Nanobody edits against a Vibrio ishigakensis DNA polymerase III delta domain protein

The target was a Vibrio ishigakensis protein containing a DNA polymerase III delta subunit C-terminal domain.

Target sequence: MLDELSSWLDKQGEGNMPELYKVLSAGAPLQLLEFGKKNDAFEQSLAAIEQFLQADFAHPNDFTSVVLKGDTISLLSAISISLLELQKSYFAPTQSVESHQTLRSLKSKLDYQQAFDMTQRLNQLVEQLTTHTGLNQELLISQWLIESKC

Starting nanobody, numbered sequentially like the target: QVQLVESGGGLVQTGDSLRLSCAASGRTISDYNMGWFRQAPGKERELVAAINGRSGSTYYADFAKGRFTISRDNAKNMLYLRMSSLKPEDTAVYYCAASLLLNDIIKESLYLYWGQGTQVTVSS

Structure prediction before any mutation:
């Protein structure tokens, strides 16, 4: 899958795509091209998490602003996949993490158990947001990020 | 959220110098990449200069190189743009903007917070 995708991307002139993006877009070459052109919100979302974990007086507002302005479910799902790659990186070299500055920084701020817990809670949040209506999304997304420091 | 307020604009003559200031509140500006953008009447907004909040590395648009200097004072939570050798083409509304700490500091779409702008008018 990734090898076939990588070969296809090389033919389209996208062969320099970061390894994380190849993982995020596996099996969807046309969507990958669109994602590669409109990835600012995803990078902003990861940066907001990293900066939240770094700061002494952190607010989740940068993160919730980015996620709620964009495609919320898609962004949260991409973050979940990124956190899974982060989890793998504690046990073996993981190119998608090593080649991505923000994920490398997150790795230095989280241990495996924290990354695992964040991923599990995020998956629960995504399921909740996709299966229910009328939820206070800003509050729930904020709570997910705040709990990552506990 | 960071709040940004520009000041220091005004009417000046060709060849003059002017320093724009951007006061930030709510957050420390070193937690953000900071940039100056401008929009002339009837034109698209364009980057003038940017500074990486973590490294302090700077970028300048071609029209700004050698004439404009971006700087910051972290203690005062201020961003500055010193403009010298001003030309009528520099007439625009100038905006201060902040982005999260990414290595790419030049894409406008990465800038999350914006000031209201300050007018600079350069007469012949």
């Amino acid at each position: 899958m990734l090898d076939e995708l990588s070969s296809w991307l090389d033919k389209q002139g996208e062969g320099n795509m970061p390894e994380l993006y190849k993982v995020l877009s596996a099996g969807a070459p046309l969507q990958l091209l669109e994602f590669g052109k409109k990835n600012d919100a995803f990078e902003q979302s990861l940066a907001a998490i990293e900066q939240f974990l770094q700061a002494d007086f952190a607010h989740p507002n940068d993160f919730t602003s980015v996620v709620l302005k964009g495609d919320t479910i898609s962004l949260l799902s991409a973050i979940s996949i990124s956190l899974l790659e982060l989890q793998k990186s504690y046990f073996a070299p993981t190119q998608s993490v090593e080649s991505h500055q923000t994920l490398r920084s997150l790795k230095s701020k989280l241990d495996y158990q924290q990354a695992f817990d964040m991923t599990q809670r995020l998956n629960q949040l995504v399921e909740q947001l996709t299966t229910h209506t009328g939820l206070n999304q800003e509050l729930l997304i904020s709570q997910w990020l705040i709990e990552s420091k506990c | 959220q960071v709040q940004l307020v520009e000041s220091g604009g005004g009417l000046v003559q060709t060849g003059d110098s002017l320093r724009l200031s951007c006061a930030a509140s709510g957050r420390t500006i070193s937690d953000y990449n900071m940039g100056w953008f401008r929009q002339a009447p009837g034109k698209e907004r364009e980057l003038v200069a940017a500074i990486n909040g973590r490294s302090g590395s700077t970028y300048y648009a071609d029209f700004a190189k050698g004439r404009f200097t971006i700087s910051r004072d972290n203690a005062k939570n201020m961003l500055y743009l010193r403009m010298s050798s001003l030309k009528p083409e520099d007439t625009a509304v100038y905006y201060c903007a902040a982005s999260l700490l990414l290595n790419d500091i030049i894409k406008e779409s990465l800038y999350l917070y914006w000031g209201q702008g300050t007018q600079v008018t350069v007469s012949s």

The site lay mainly on target helices, with small A47 and A48 among polar Q44 and Q51 and acidic D40, E50 and D62, beside a loop carrying Q54, D56 and H59. All structures were computed, and every outcome was a prediction from a modelled interface rather than a measurement.

1. The first mutant combined R54K in CDR2 with L100I and N103D in CDR3. R54 had bonded to target E50 and Q54, L100 had packed against target Q44, A47, A48, Q51 and D62, and N103 had hydrogen-bonded to target Q101. Against the start, the mutant showed a predicted gain in affinity and was kept. I100 touched only target A48 and D62, and K54 and D103 had no steady partners, so the contacts did not explain the gain.

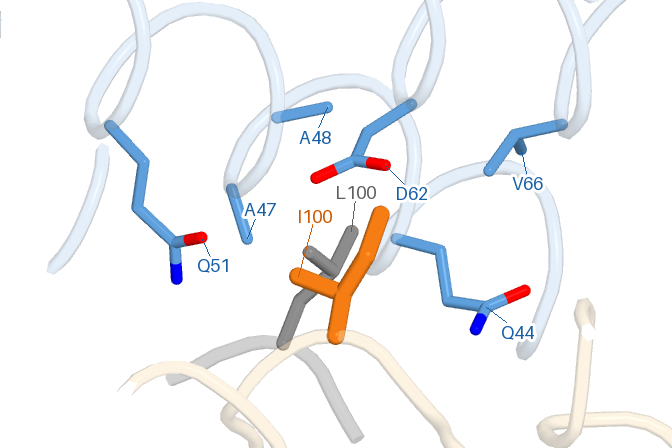
L100I near target A47, A48, Q51 and D62, with the old side chain gray, the new orange and target residues blue. Here and below, any dashes link polar atoms that lie close in one sampled model; the text follows the consensus of the predictions, so the two can differ.

2. S99G and L110Y changed CDR3, where S99 had grazed target Q44 and L110 had rested on target D40 and Q44. Swapped into the best design so far, they severely impaired predicted binding and were dropped. No reliable pose emerged; glycine's flexibility or tyrosine's bulk could have been responsible.

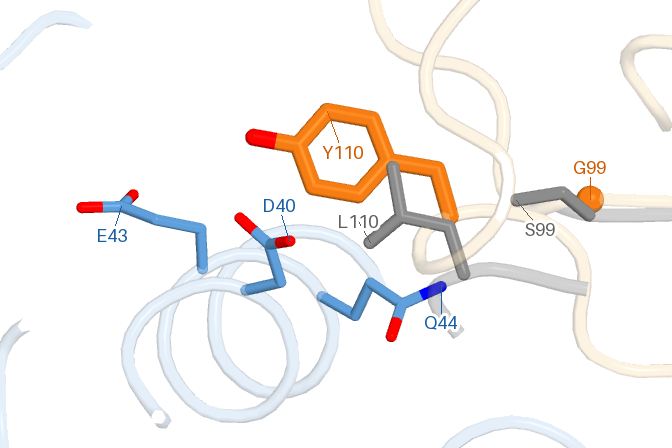
L110Y and S99G near target D40, E43 and Q44.

3. R27L and Y32H changed CDR1, where R27 had brushed target H59 and D62, and Y32 had packed against and hydrogen-bonded to D62. With both, the binder was expected to bind more tightly, and they were kept. H32 retained the hydrogen bond while L27 had no lasting contact, leaving the source of the gain unclear.

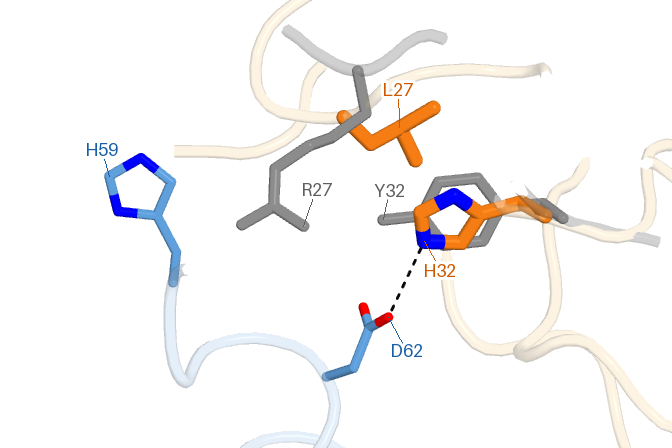
Y32H and R27L near target H59 and D62.

4. L27R replaced an unengaged leucine, and L110Y one lying against target D40 and Q44. Engineered in together, they made a far looser predicted partner and were discarded. The pose was uncertain. Suspicion fell on L110Y, shared with mutant 2.

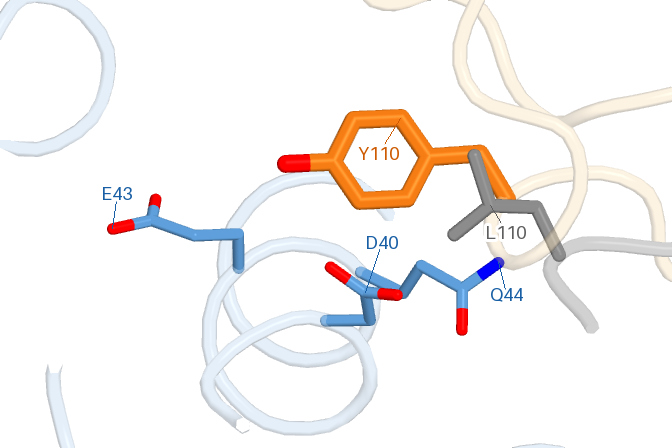
L110Y near target D40, E43 and Q44.

5. L27R was paired with S99G; L27 had lacked a partner, and S99 had skimmed target Q44. The outcome was a predicted gain in binding, and both were carried forward. In a shifted pose, R27 formed a salt bridge with target D62 and contacted N61 and S65, while binder I100 and L101 gained packing against target Q51. Neither edit could be credited alone, but the result further implicated L110Y in the earlier losses.

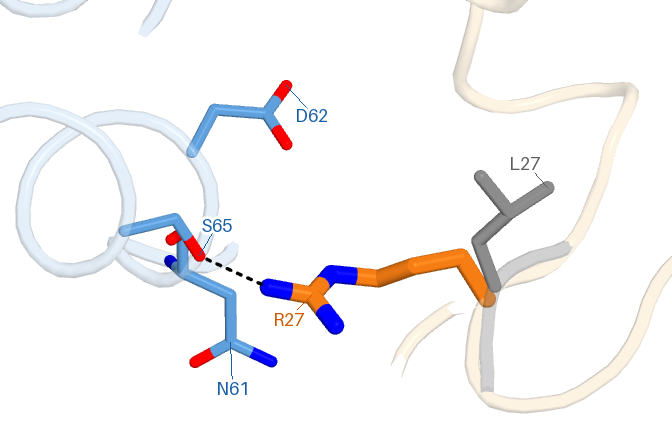
L27R near target N61, D62 and S65, with the old binder laid onto the new pose.

6. L102Q replaced a CDR3 leucine nestled against target A47, E50 and Q51. The computed call on binding was unfavorable, and leucine stayed. Q102 only grazed A47, and binder L101 lost its packing against Q51. This patch probably preferred a nonpolar side chain to an amide.

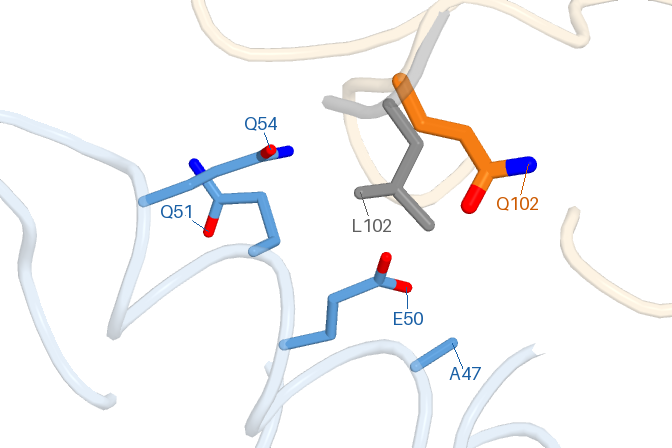
L102Q near target A47, E50, Q51 and Q54.

7. R27A removed the side chain contacting target N61, D62 and S65. The mutant showed a large predicted loss in affinity and was dropped. A27 held no steady contact, and the pose shifted, costing binder I100 and L101 their packing against target Q51. A longer side chain may have helped to hold that orientation.

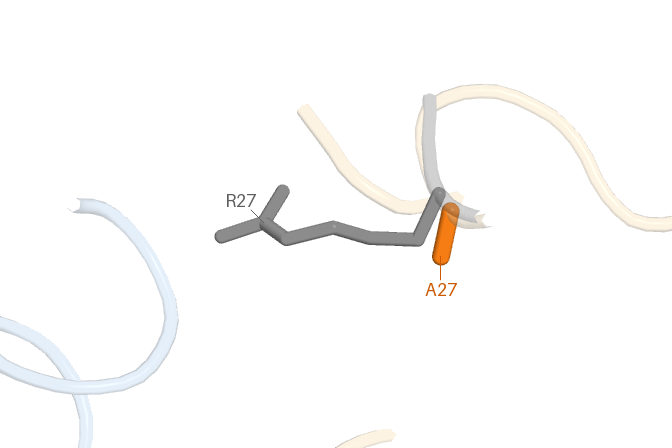
R27A, with the old binder laid onto the new pose and no target residue close enough to draw.

8. L101F, S109T and Y113I changed CDR3. L101 had touched target Q51, S109 had made a backbone hydrogen bond with target Q44, and Y113 had hydrogen-bonded to target D62. In the best design so far, the edits sharply weakened modelled binding and were rejected. No dependable pose was found. Losing tyrosine's hydroxyl was one possible cause, though no edit was isolated.

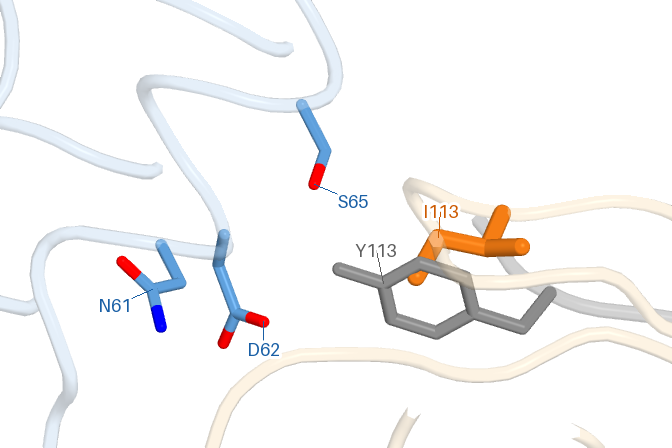
Y113I near target N61, D62 and S65.

9. I100L restored leucine where isoleucine had packed against target Q44, A47, A48 and Q51. With it, the binder was expected to bind more tightly, and it was kept. L100 exchanged Q44 for target D62, binder K54 gained a salt bridge to target D56, and binder L101 gained backbone hydrogen bonds with target Q51 and Q54. Leucine, branching farther from the backbone, probably seated the loop better, so mutant 1 may have improved despite L100I.

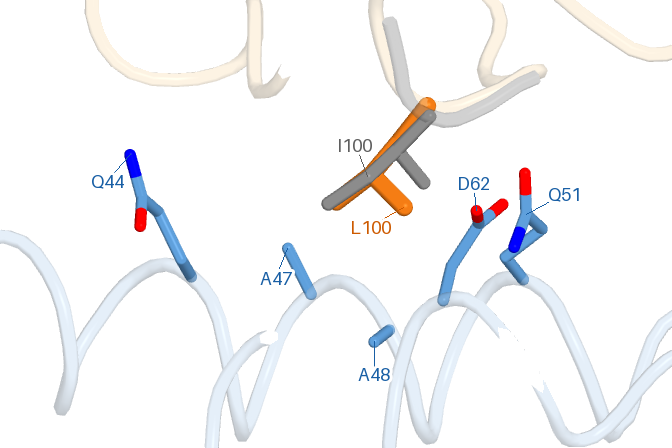
I100L near target Q44, A47, A48, Q51 and D62.

10. K54Y replaced the lysine paired with target D56. It made the binder a looser predicted partner and was not kept. Y54 found no stable contact, suggesting that this acidic spot favored a positive charge.

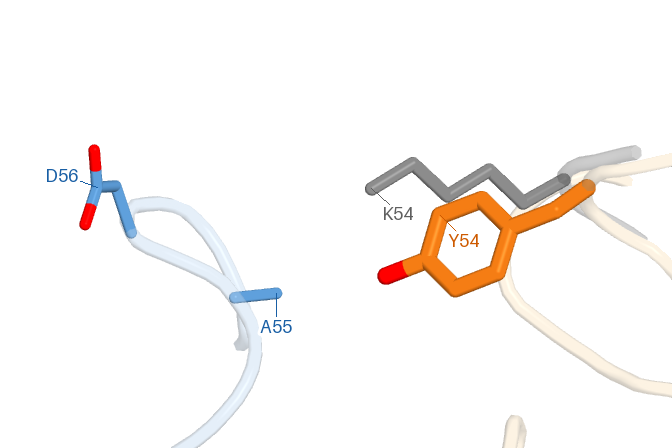
K54Y near target A55 and D56.

11. H32E, L100I and S109M came together. H32 had hydrogen-bonded to target D62, L100 had covered target A47, A48, Q51 and D62, and S109 had its backbone bond with target Q44. The outcome was a large predicted loss of binding, and all were dropped. Without a trustworthy pose, repulsion between binder E32 and target D62 was only a plausible contributor, alongside the return of isoleucine.

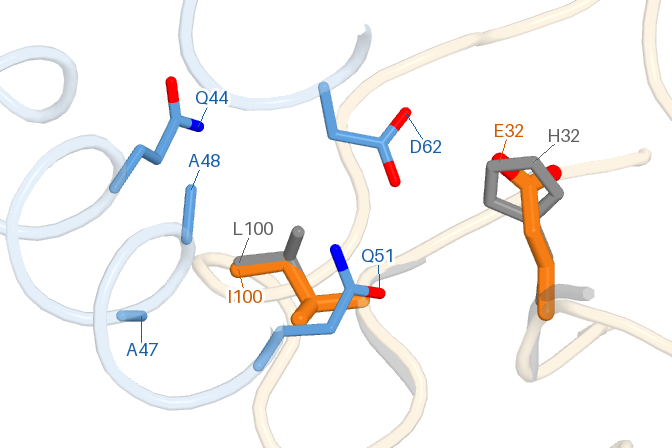
L100I and H32E near target A47, A48, Q51 and D62, laid onto the earlier pose.

12. L110R replaced a leucine that by then only brushed target A47. The computed call was strongly unfavorable, and leucine stayed. R110 formed a salt bridge with target D40 and contacted E43 and Q44, but binder L101 lost contacts with target Q51 and Q54, and binder L102 with target A47. Accommodating arginine apparently unseated more valuable parts of CDR3.

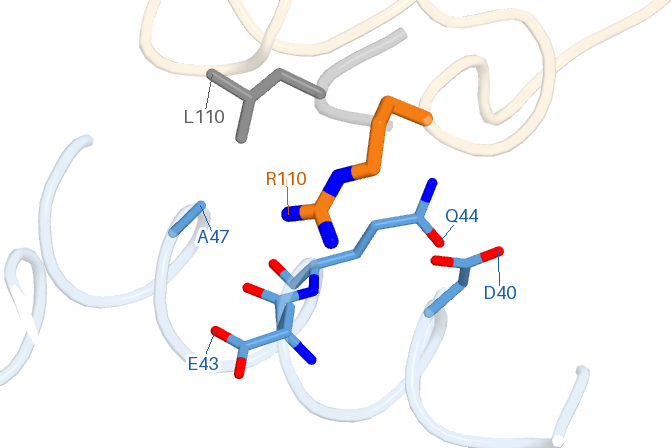
L110R near target D40, E43, Q44 and A47.

13. R27K, L110A and L112A were combined. R27 had engaged target H59 and D62, L110 had grazed target A47, and L112 had packed against target Q44, D62 and V66. The mutant showed a steep predicted loss in affinity and was discarded. No pose was convincing; trimming both leucines may have removed support for CDR3.

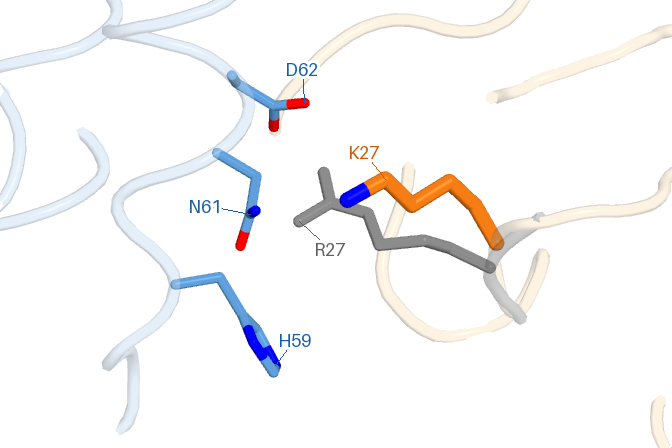
R27K near target H59, N61 and D62, laid onto the earlier pose.

14. R27Y, L101V and L110A altered the same R27 and L110, plus the leucine contacting target Q51, Q54 and F57. Swapped into the best design so far, they greatly impaired predicted binding and were dropped. The pose was unresolved and blame could not be apportioned, though replacing L110 again accompanied a large loss.

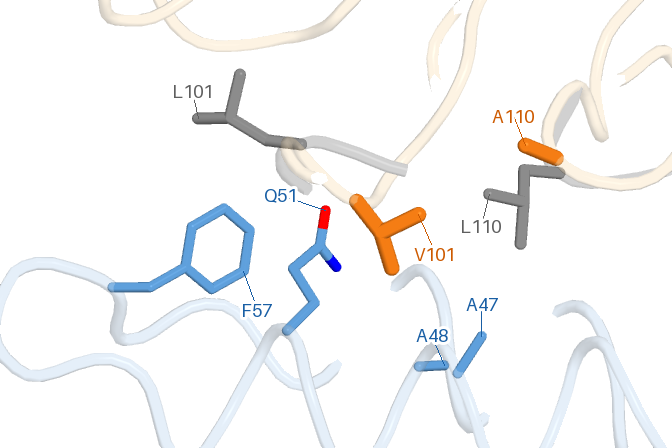
L101V and L110A near target A47, A48, Q51 and F57, laid onto the earlier pose.

15. R27L and S109F replaced the arginine bridging to target D62 and the serine backbone-bonded to target Q44. With them, the binder was expected to bind about as tightly, and they were not adopted. L27 had no steady partner, while F109 kept the backbone bond and packed against target D40 and E43. That packing may have offset the lost arginine, or leucine may have sufficed where alanine had not.

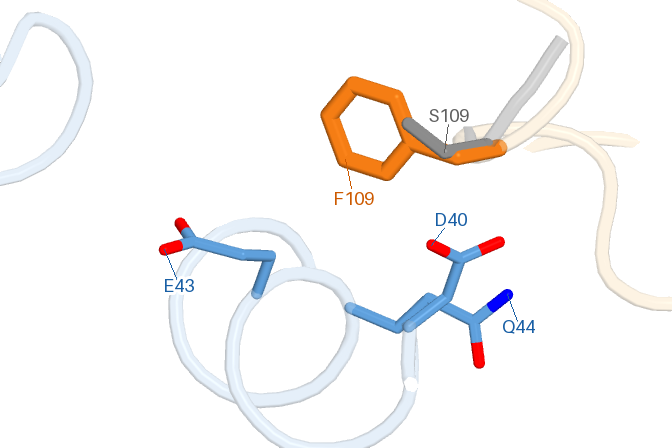
S109F near target D40, E43 and Q44.

16. H32Y and K54R restored starting residues where H32 had bonded to target D62 and K54 to target D56. The computed call was neutral, and neither was kept. Y32 and R54 preserved those bonds, probably because their chemistry was similar, although binder R27 lost its salt bridge to D62.

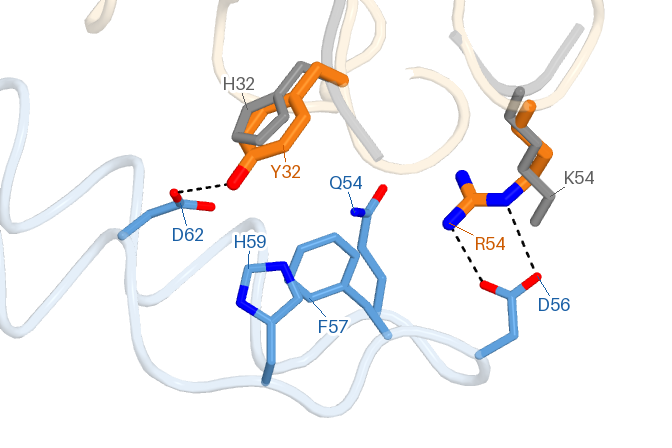
K54R and H32Y near target Q54, D56, F57, H59 and D62.

The best design overall was mutant 9, carrying Y32H, R54K, S99G and N103D. It had a confidently modelled interface and was predicted to bind far better than the start.

Final sequence: QVQLVESGGGLVQTGDSLRLSCAASGRTISDHNMGWFRQAPGKERELVAAINGKSGSTYYADFAKGRFTISRDNAKNMLYLRMSSLKPEDTAVYYCAAGLLLDDIIKESLYLYWGQGTQVTVSS

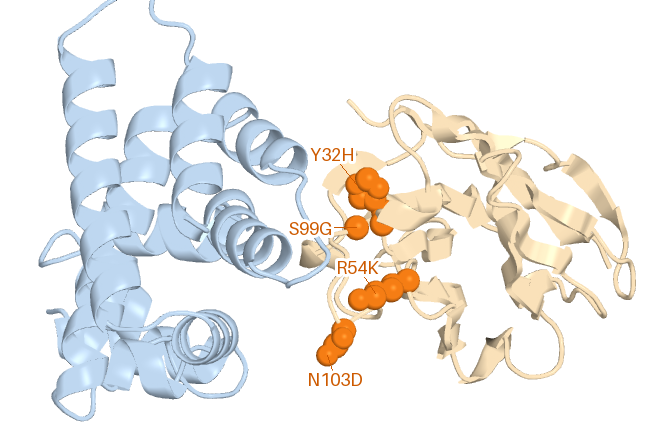
The final complex, with the target pale blue, the binder pale orange and side chains changed from the start as orange spheres.

The predictions favored a leucine-rich CDR3, with binder L100, L101 and L102 covering the patch around target A47, A48 and Q51, and binder L112 reaching target V66. Around it, they favored partners for the target's acids: lysine or arginine at binder position 54 for D56, and histidine or tyrosine at 32, alongside binder Y113, for D62. Arginine at 27 far outperformed alanine, though its salt bridge was not always needed.

They disfavored isoleucine at binder position 100, glutamine at 102 and tyrosine at 54. Every mutant replacing binder L110 was predicted to bind far worse, despite that leucine's slight final contact with the target.